Mutating a minibinder against lumazine synthase

The target was 6,7-dimethyl-8-ribityllumazine synthase from Ktedonobacteria: MSEAASTEERPAGRGLRIALAVARYHPQITGAMQELARCSLIAHGVAAEDIDIWHAPGSFELPLLAQALATSQRYDAIICLGCVMKGETRHDVLVGDAAARGLQRVALESGLPIIFGVICASNRLQAQARIPRAAECALAAIELVGTLRRIRSSGTKGAEAPRQPDQSTGERSS

The starting design was an 81-residue helical minibinder: GHDEYIDEFLDLAEEVLDKREKSGENAEILIEILKRLIKLIKRAPDPEEAKKYAKSALSLLKPFMRIIKEEEEEEEEEEEQ

Predicted complex (target, then binder):
């Protein structure tokens, strides 16, 4: 309908500022994921200069990095990318679980889209096959920002009160 | 200036397209993104904007070509053994 109608349709990513939080561990995998997500964002209208890339040593550290980025209030969404290779120990399971739970908590506490792009793989070929999920993460970020903005803009009318814990408001700087 | 990046981009994109049947989902996703970037290059208002998109496309293609070549080398070694 209206989405399909316009060749001049505004690219969904136009005007967004996005942070990529990228774990360094397994850098050939996460580097490819990083570039795929970055280029997917650009292909959907995000300006290259509005994409910042921040690194963490591994996926376990992604929640703290995302929390700092969310607290900075500089971004419309944060995409977290990482690779957990299942090894001979239970450490890898703990890392993936910690990242998922921590990132969900940051998203709920901040109200900011935090996209979980940590892949888990048993070997390098499997990890390589899962790299395309980084492009899906870029699209998910753009979509969620749009959805939340529509929800929050419909709720901004009326008398202005101090920021409520469960409500997003447009009254931040005016 | 901008011709250099566009020519290099088109050469690499052709190489990716030639390998698409071997690469599966990685090639399919790459092609989708490349098609969008090509549209942006063609619609760019000036050569500097086109160059930015071409540089982004090149930064994407290079690591994936390396991955594809490594997979081909591993398959050849397995078949020889």
């Amino acid at each position: 309908m209206s989405e399909a109608a316009s060749t001049e349709e505004r690219p969904a990513g136009r005007g967004l500022r996005i942070a990529l939080a990228v774990a360094r561990y397994h850098p050939q995998i996460t580097g490819a994921m990083q570039e795929l997500a970055r280029c997917s964002l650009i292909a959907h209208g995000v300006a290259a200069e509005d994409i910042d890339i921040w690194h963490a040593p591994g996926s376990f550290e992604l929640p703290l990095l995302a929390q700092a980025l969310a607290t900075s209030q500089r971004y419309d969404a944060i995409i977290c990318l990482g690779c957990v290779m299942k090894g001979e120990t239970r450490h890898d399971v703990l890392v993936g679980d910690a990242a998922a739970r921590g990132l969900q908590r940051v998203a709920l506490e901040s109200g900011l889209p935090i996209i979980f792009g940590v892949i888990c793989a048993s070997n390098r070929l499997q990890a390589q096959a899962r790299i395309p999920r980084a492009a899906e993460c870029a699209l998910a970020a753009i979509e969620l920002v749009g959805t939340l903005r529509r929800i929050r803009s419909s709720g901004t009318k009326g008398a202005e009160a101090p920021r409520q814990p469960d409500q997003s408001t447009g009254e931040r700087s005016s | 200036g901008h011709d250099e990046y566009i020519d290099e981009f088109l050469d690499l994109a052709e190489e990716v397209l030639d390998k698409r049947e071997k690469s599966g989902e990685n090639a399919e996703i790459l092609i989708e993104i490349l098609k969008r970037l090509i549209k942006l290059i063609k619609r760019a208002p000036d050569p500097e904007e086109a160059k930015k998109y071409a540089k982004s496309a090149l930064s994407l293609l290079k690591p994936f070509m390396r991955i594809i070549k490594e997979e081909e080398e591993e398959e050849e070694e397995e078949e020889e053994q």

The site centred on the target helix carrying E35, L36, R38, C39, S40, I42, A43 and H44, with P132 on another helix. From the binder's second helix, I33 lay against target L36, C39 and S40, while R36, L37 and L40 gathered around target A43. From its third helix, L60 and F64 covered target L36, Y53 met I42, and S59 hydrogen-bonded to E35 and R38. All structures and effects on binding here were computed, and none was measured.

The first round changed binder R to H at position 36, and in a word, predicted binding was worse, by a large margin. The arginine, on the second helix, had rested against target A43 and H44 and hydrogen-bonded to H44. With the shorter histidine, the binder could not be placed reliably. Arginine's reach may have mattered, though without a dependable structure that remained a guess.

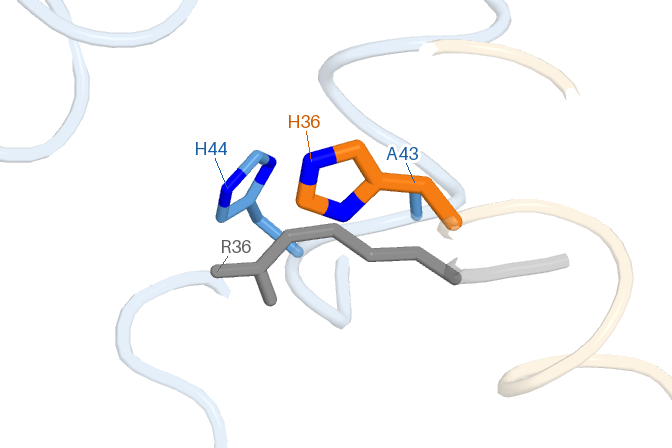
R to H at position 36, overlaid on the earlier design's pose near target A43 and H44, with the old side chain gray, the new one orange and target residues blue. Each close-up shows one of several predicted models, with close polar atoms joined by dashes; the text goes by what most predictions agree on, which may be fewer bonds.

Next came S to R at position 59, on the third helix, which I read as a gain for predicted binding. The serine had hydrogen-bonded to target E35 and R38. Arginine lay along both and formed a salt bridge with E35, and binder L60 also reached E35. The charge pairing and added contact apparently outweighed having the positive R38 close by. This became the working design.

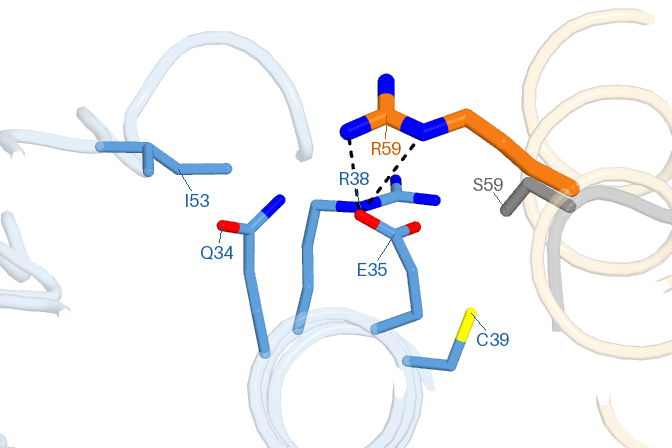
S to R at position 59, beside target E35 and R38.

With P to A at position 63, the computed affinity increased. The proline had made no consistent contact, whereas alanine sat against target A32 and E35. Binder L37 picked up C39, although N26 lost P132, L40 lost target A43 and R36 lost its hydrogen bond to H44. Proline lacks the amide hydrogen used in helical bonding, so removing it may have helped the third helix settle against the target. The alanine was carried forward.

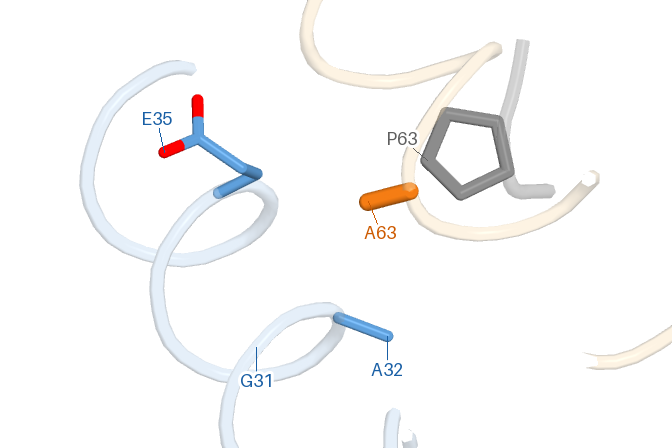
P to A at position 63, facing target G31, A32 and E35.

Substituting S to D at position 56 was neutral for predicted affinity. On the third helix, the serine's hydrogen bond to target R38 gave way to a salt bridge and a contact with I42, while binder I29 lost target E136. Charged groups pay to shed water, which may have cancelled the benefit of pairing them. Serine stayed.

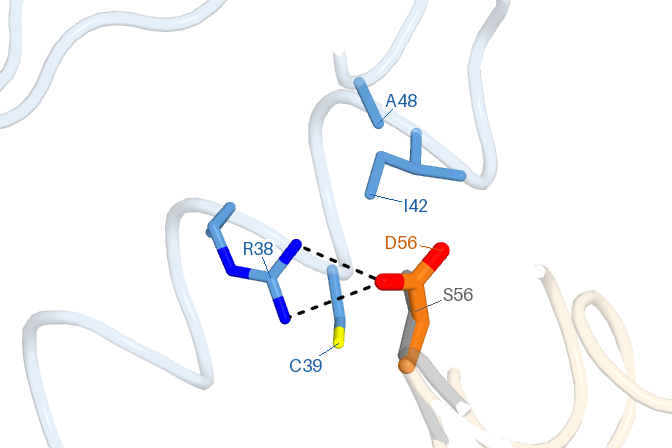
S to D at position 56, near target R38 and I42.

In the mutant with I to Y at position 33, modelled binding was preserved. Tyrosine kept the isoleucine's contacts with target L36, C39 and S40, added A43 and A135, and hydrogen-bonded to S40. Around it, binder N26 gained P132 and the Q128 backbone, and I29 traded E136 for target L36, but R36 slipped off H44 and L37 off A43. The larger ring seemed to redistribute contact without improving the fit, and it was not kept.

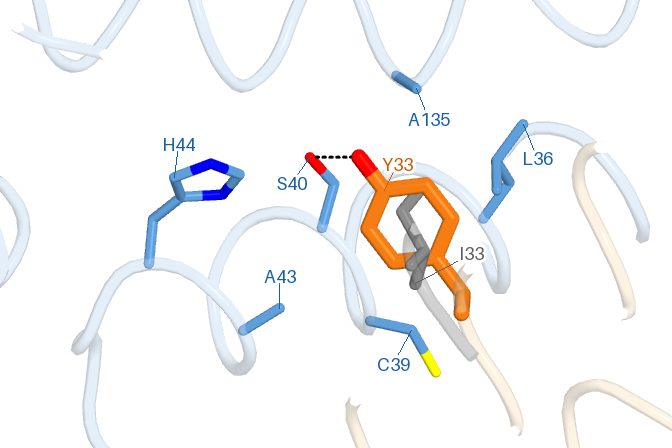
I to Y at position 33, among target L36, C39, S40, A43 and A135.

Given R to Y at position 20, the binder's affinity was expected to hold steady. This first-helix arginine had only grazed target Q128, A129 and P132, and tyrosine found no lasting partner. Binder N26 gained P132 as I29 lost E136. Little direct contact seemed to be at stake, and the working design stood.

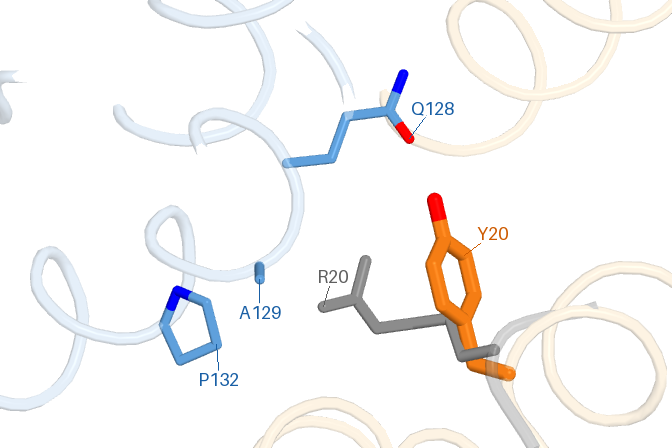
R to Y at position 20, with target Q128, A129 and P132.

For L to R at position 30, my one-word summary of the prediction was worse. Both side chains merely brushed target L36 from the second helix, and elsewhere binder L37 gained I42 while I29 lost E136. Those contacts explained little. Leucine may have supported the binder's own helix packing in a way that a charged residue could not, and it was retained.

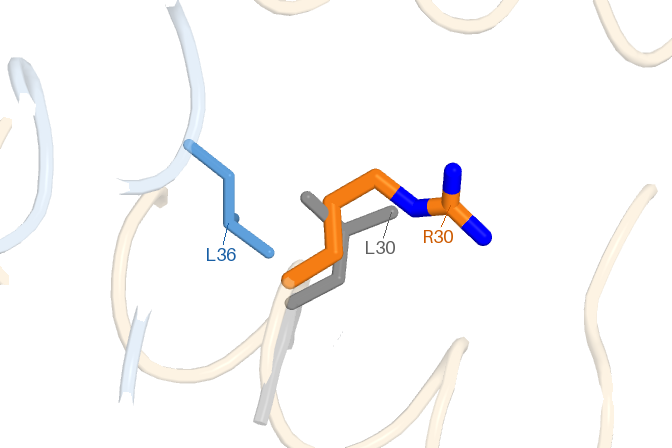
L to R at position 30, near target L36.

To my eye, S to A at position 56 was a non-event for computed binding. Alanine gave up the hydrogen bond to target R38 and only skimmed R38, C39 and I42. With serine, aspartate and alanine faring alike, a polar link from here to R38 looked dispensable. Serine again stayed.

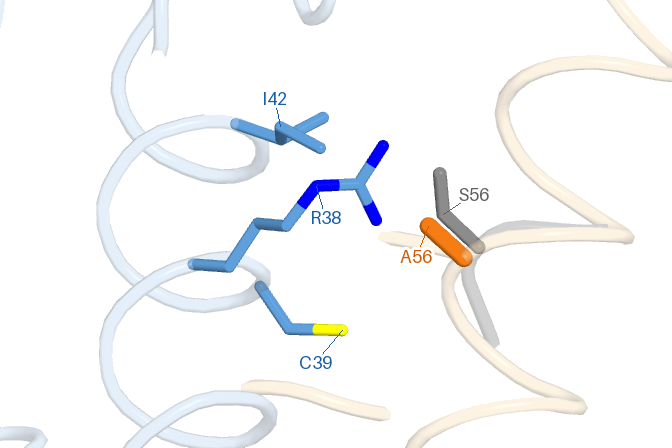
S to A at position 56, beside target R38, C39 and I42.

After K to R at position 52, predicted affinity was maintained. The lysine, on the third helix, had formed a salt bridge with E49 in a target loop, which arginine scarcely reached. Binder I29 shifted from E136 to P132. The bridge probably contributed little, as is common for exposed ion pairs, and the mutation was set aside.

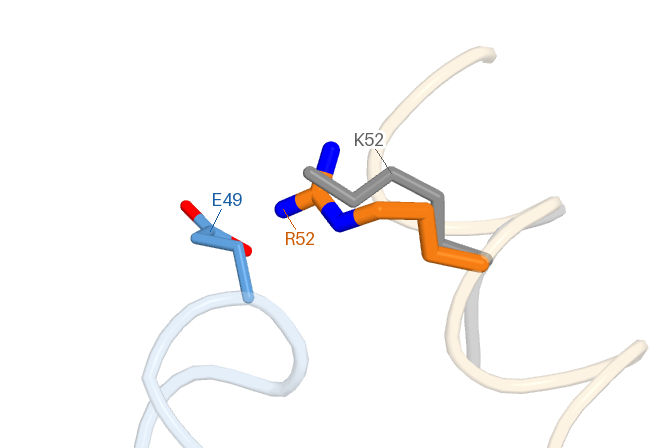
K to R at position 52, near target E49.

The substitution of I to T at position 29 enhanced modelled affinity. Isoleucine, on the second helix, had lain against target E136, and threonine rested on P132 instead. A smaller, partly polar side chain may have suited a spot so near a carboxylate, while still offering a methyl group to the proline ring. Threonine joined the working design.

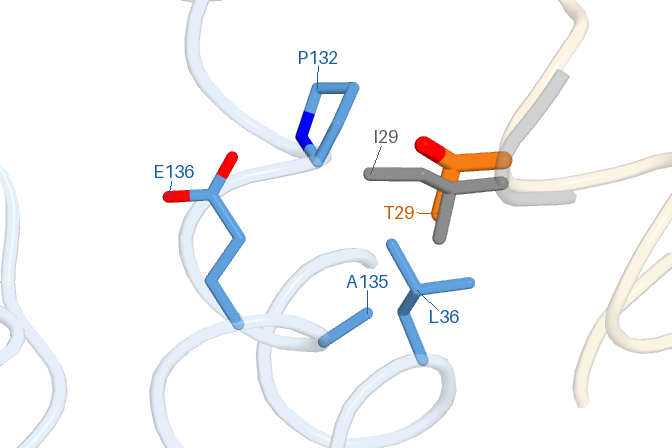
I to T at position 29, with target P132 and E136.

In the mutant carrying F to H at position 64, computed binding was diminished. The phenylalanine, on the third helix, now lay against target A32 and I131, while histidine made only glancing contact with target L36 and I131. Further along, binder I67 lost Q28 and E71 lost a hydrogen bond to Q128. The smaller, more polar ring probably covered this nonpolar patch less well in this design. Phenylalanine remained.

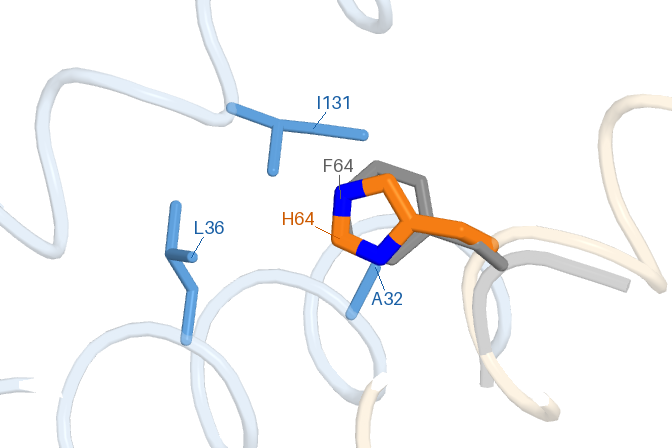
F to H at position 64, facing target A32, L36 and I131.

When S to D at position 56 was tried again, now alongside T29, the expected affinity held level. Aspartate once more replaced the hydrogen bond to target R38 with a salt bridge and touched I42. The repeat strengthened my impression that this position was tolerant, and the working design was unchanged.

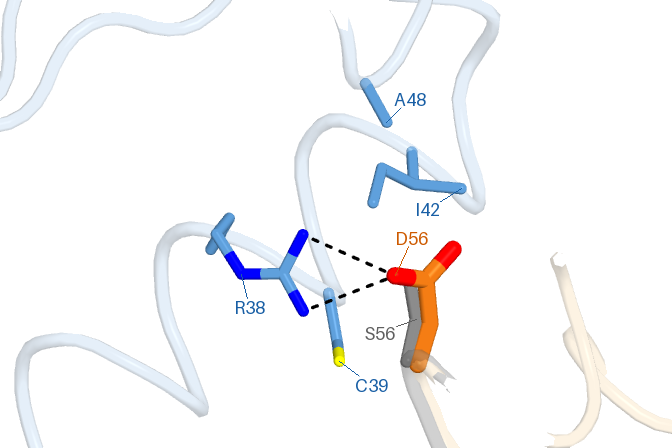
S to D at position 56 in the T29 design, near target R38 and I42.

The verdict on L to Y at position 30 was, in a word, worse for predicted binding. Leucine's faint contact with target L36 was exchanged for equally faint ones with A32 and I131. Since arginine had also fared worse, I suspected that this position needed a compact hydrophobic residue for reasons the target contacts did not show. Leucine was kept.

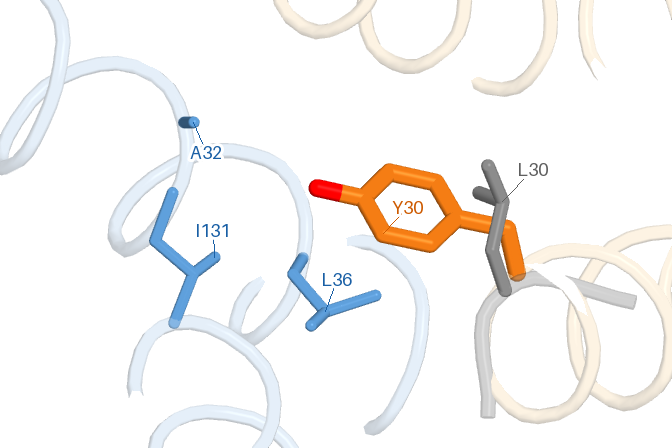
L to Y at position 30, with target A32, L36 and I131.

As I saw it, R to M at position 20 was a gain for modelled binding. The arginine had just grazed target Q128, and methionine had no stable contact. The gains lay elsewhere: binder T29 reached target L36, and binder R43 formed a salt bridge with E8 in a target loop. The effect looked indirect. Tyrosine had also removed the charge, without benefit in an earlier design, so methionine's flexible, nonpolar chain may have fitted the binder better. It was carried forward.

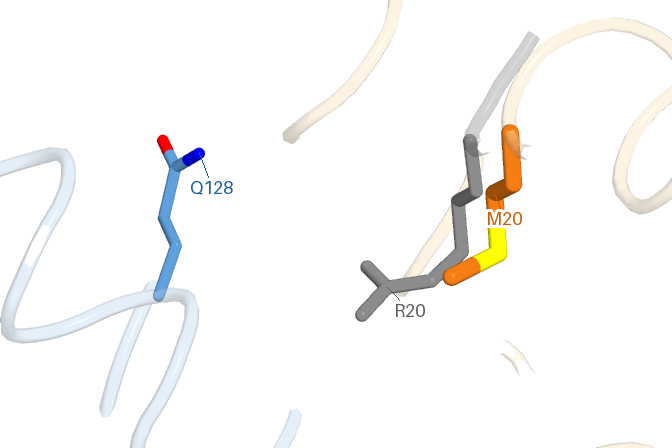
R to M at position 20, near target Q128.

On repeating F to H at position 64, now with M20 present, the computed affinity was about the same. Phenylalanine had been resting on target A32, and histidine only brushed A32 and I131, but binder R36 regained its hydrogen bond to H44. That may have offset the looser contact, so the earlier penalty seemed to depend on context. Phenylalanine stayed.

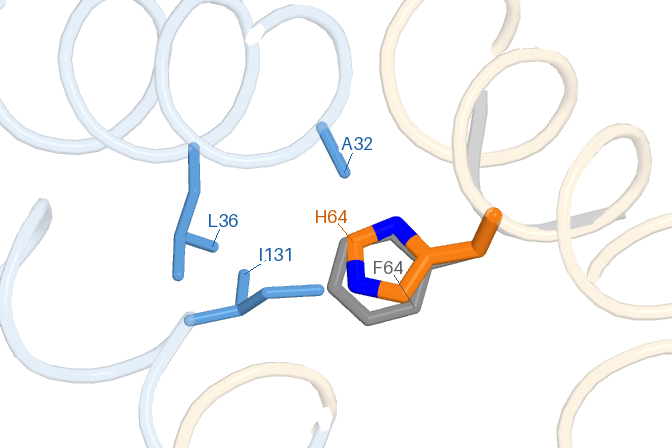
F to H at position 64 in the M20 design, with target A32, L36 and I131.

Exchanging Q to N at position 81 was neutral for predicted affinity. Neither amide engaged the target from the binder's C-terminus. The salt bridge from binder R43 to target E8 disappeared at no evident cost, which argued against its explaining the gain from M20. The mutation was not adopted.

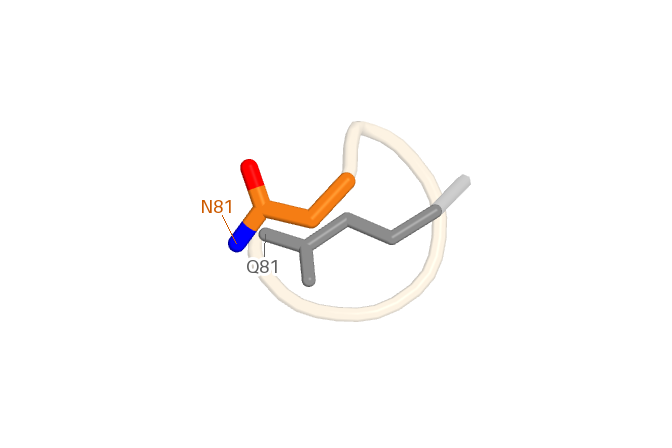
Q to N at position 81, with no target residue close enough to be drawn.

With L to A at position 37, modelled binding was diminished. Leucine had reached from the second helix to target C39, and alanine made no lasting contact. Binder R59 also lost its packing against R38, and R43 its bridge to E8. Shortening the side chain probably left a gap over the middle of the site, so leucine was retained.

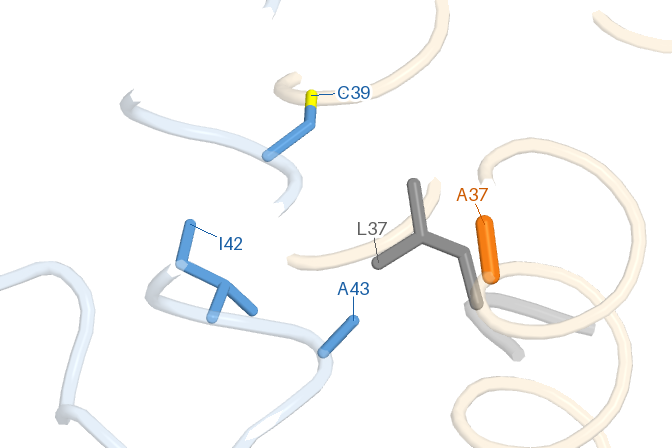
L to A at position 37, opposite target C39, I42 and A43.

The best design combined S to R at 59, P to A at 63, I to T at 29 and R to M at 20. Its predicted binding was far better than the start's, with a confidently modelled interface: GHDEYIDEFLDLAEEVLDKMEKSGENAETLIEILKRLIKLIKRAPDPEEAKKYAKSALRLLKAFMRIIKEEEEEEEEEEEQ

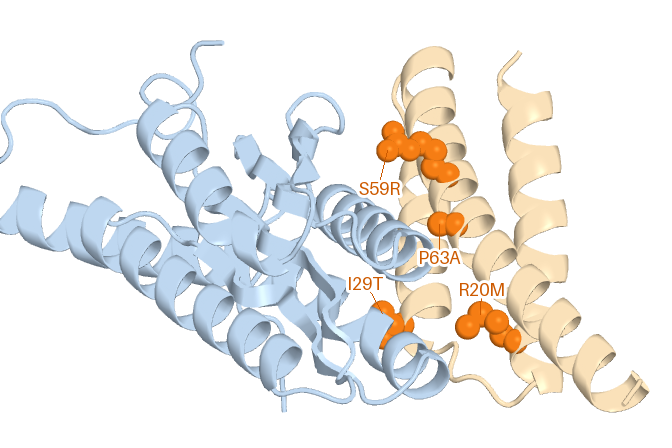
The whole final complex, with the target pale blue, the binder pale orange and side chains that differ from the start as orange spheres.

For this target, the predictions favored hydrophobic cover over the helix bearing L36, C39 and I42. Binder I33, L37 and L60 surrounded C39, while L40 and Y53 met I42, though of these only 33 and 37 were varied. At one end, they favored arginine at binder position 36 against target A43 and H44. Toward the other, they favored arginine at 59 to pair with E35, a small helix-friendly residue at 63, and phenylalanine at 64 over A32, the last less firmly. Beyond these, binder I67 met target Q28 and Q128, and E70 bonded to Q28 and R124, both untested. Threonine at 29 suited target L36 and P132, and leucine at 30 and methionine at 20 were preferred despite little or no direct contact.

The predictions argued against histidine at binder position 36, proline at 63, alanine at 37, and arginine or tyrosine at 30. They offered no reward for a larger side chain at 33 or a salt bridge from 56, so an added contact was not enough by itself to favor a mutation.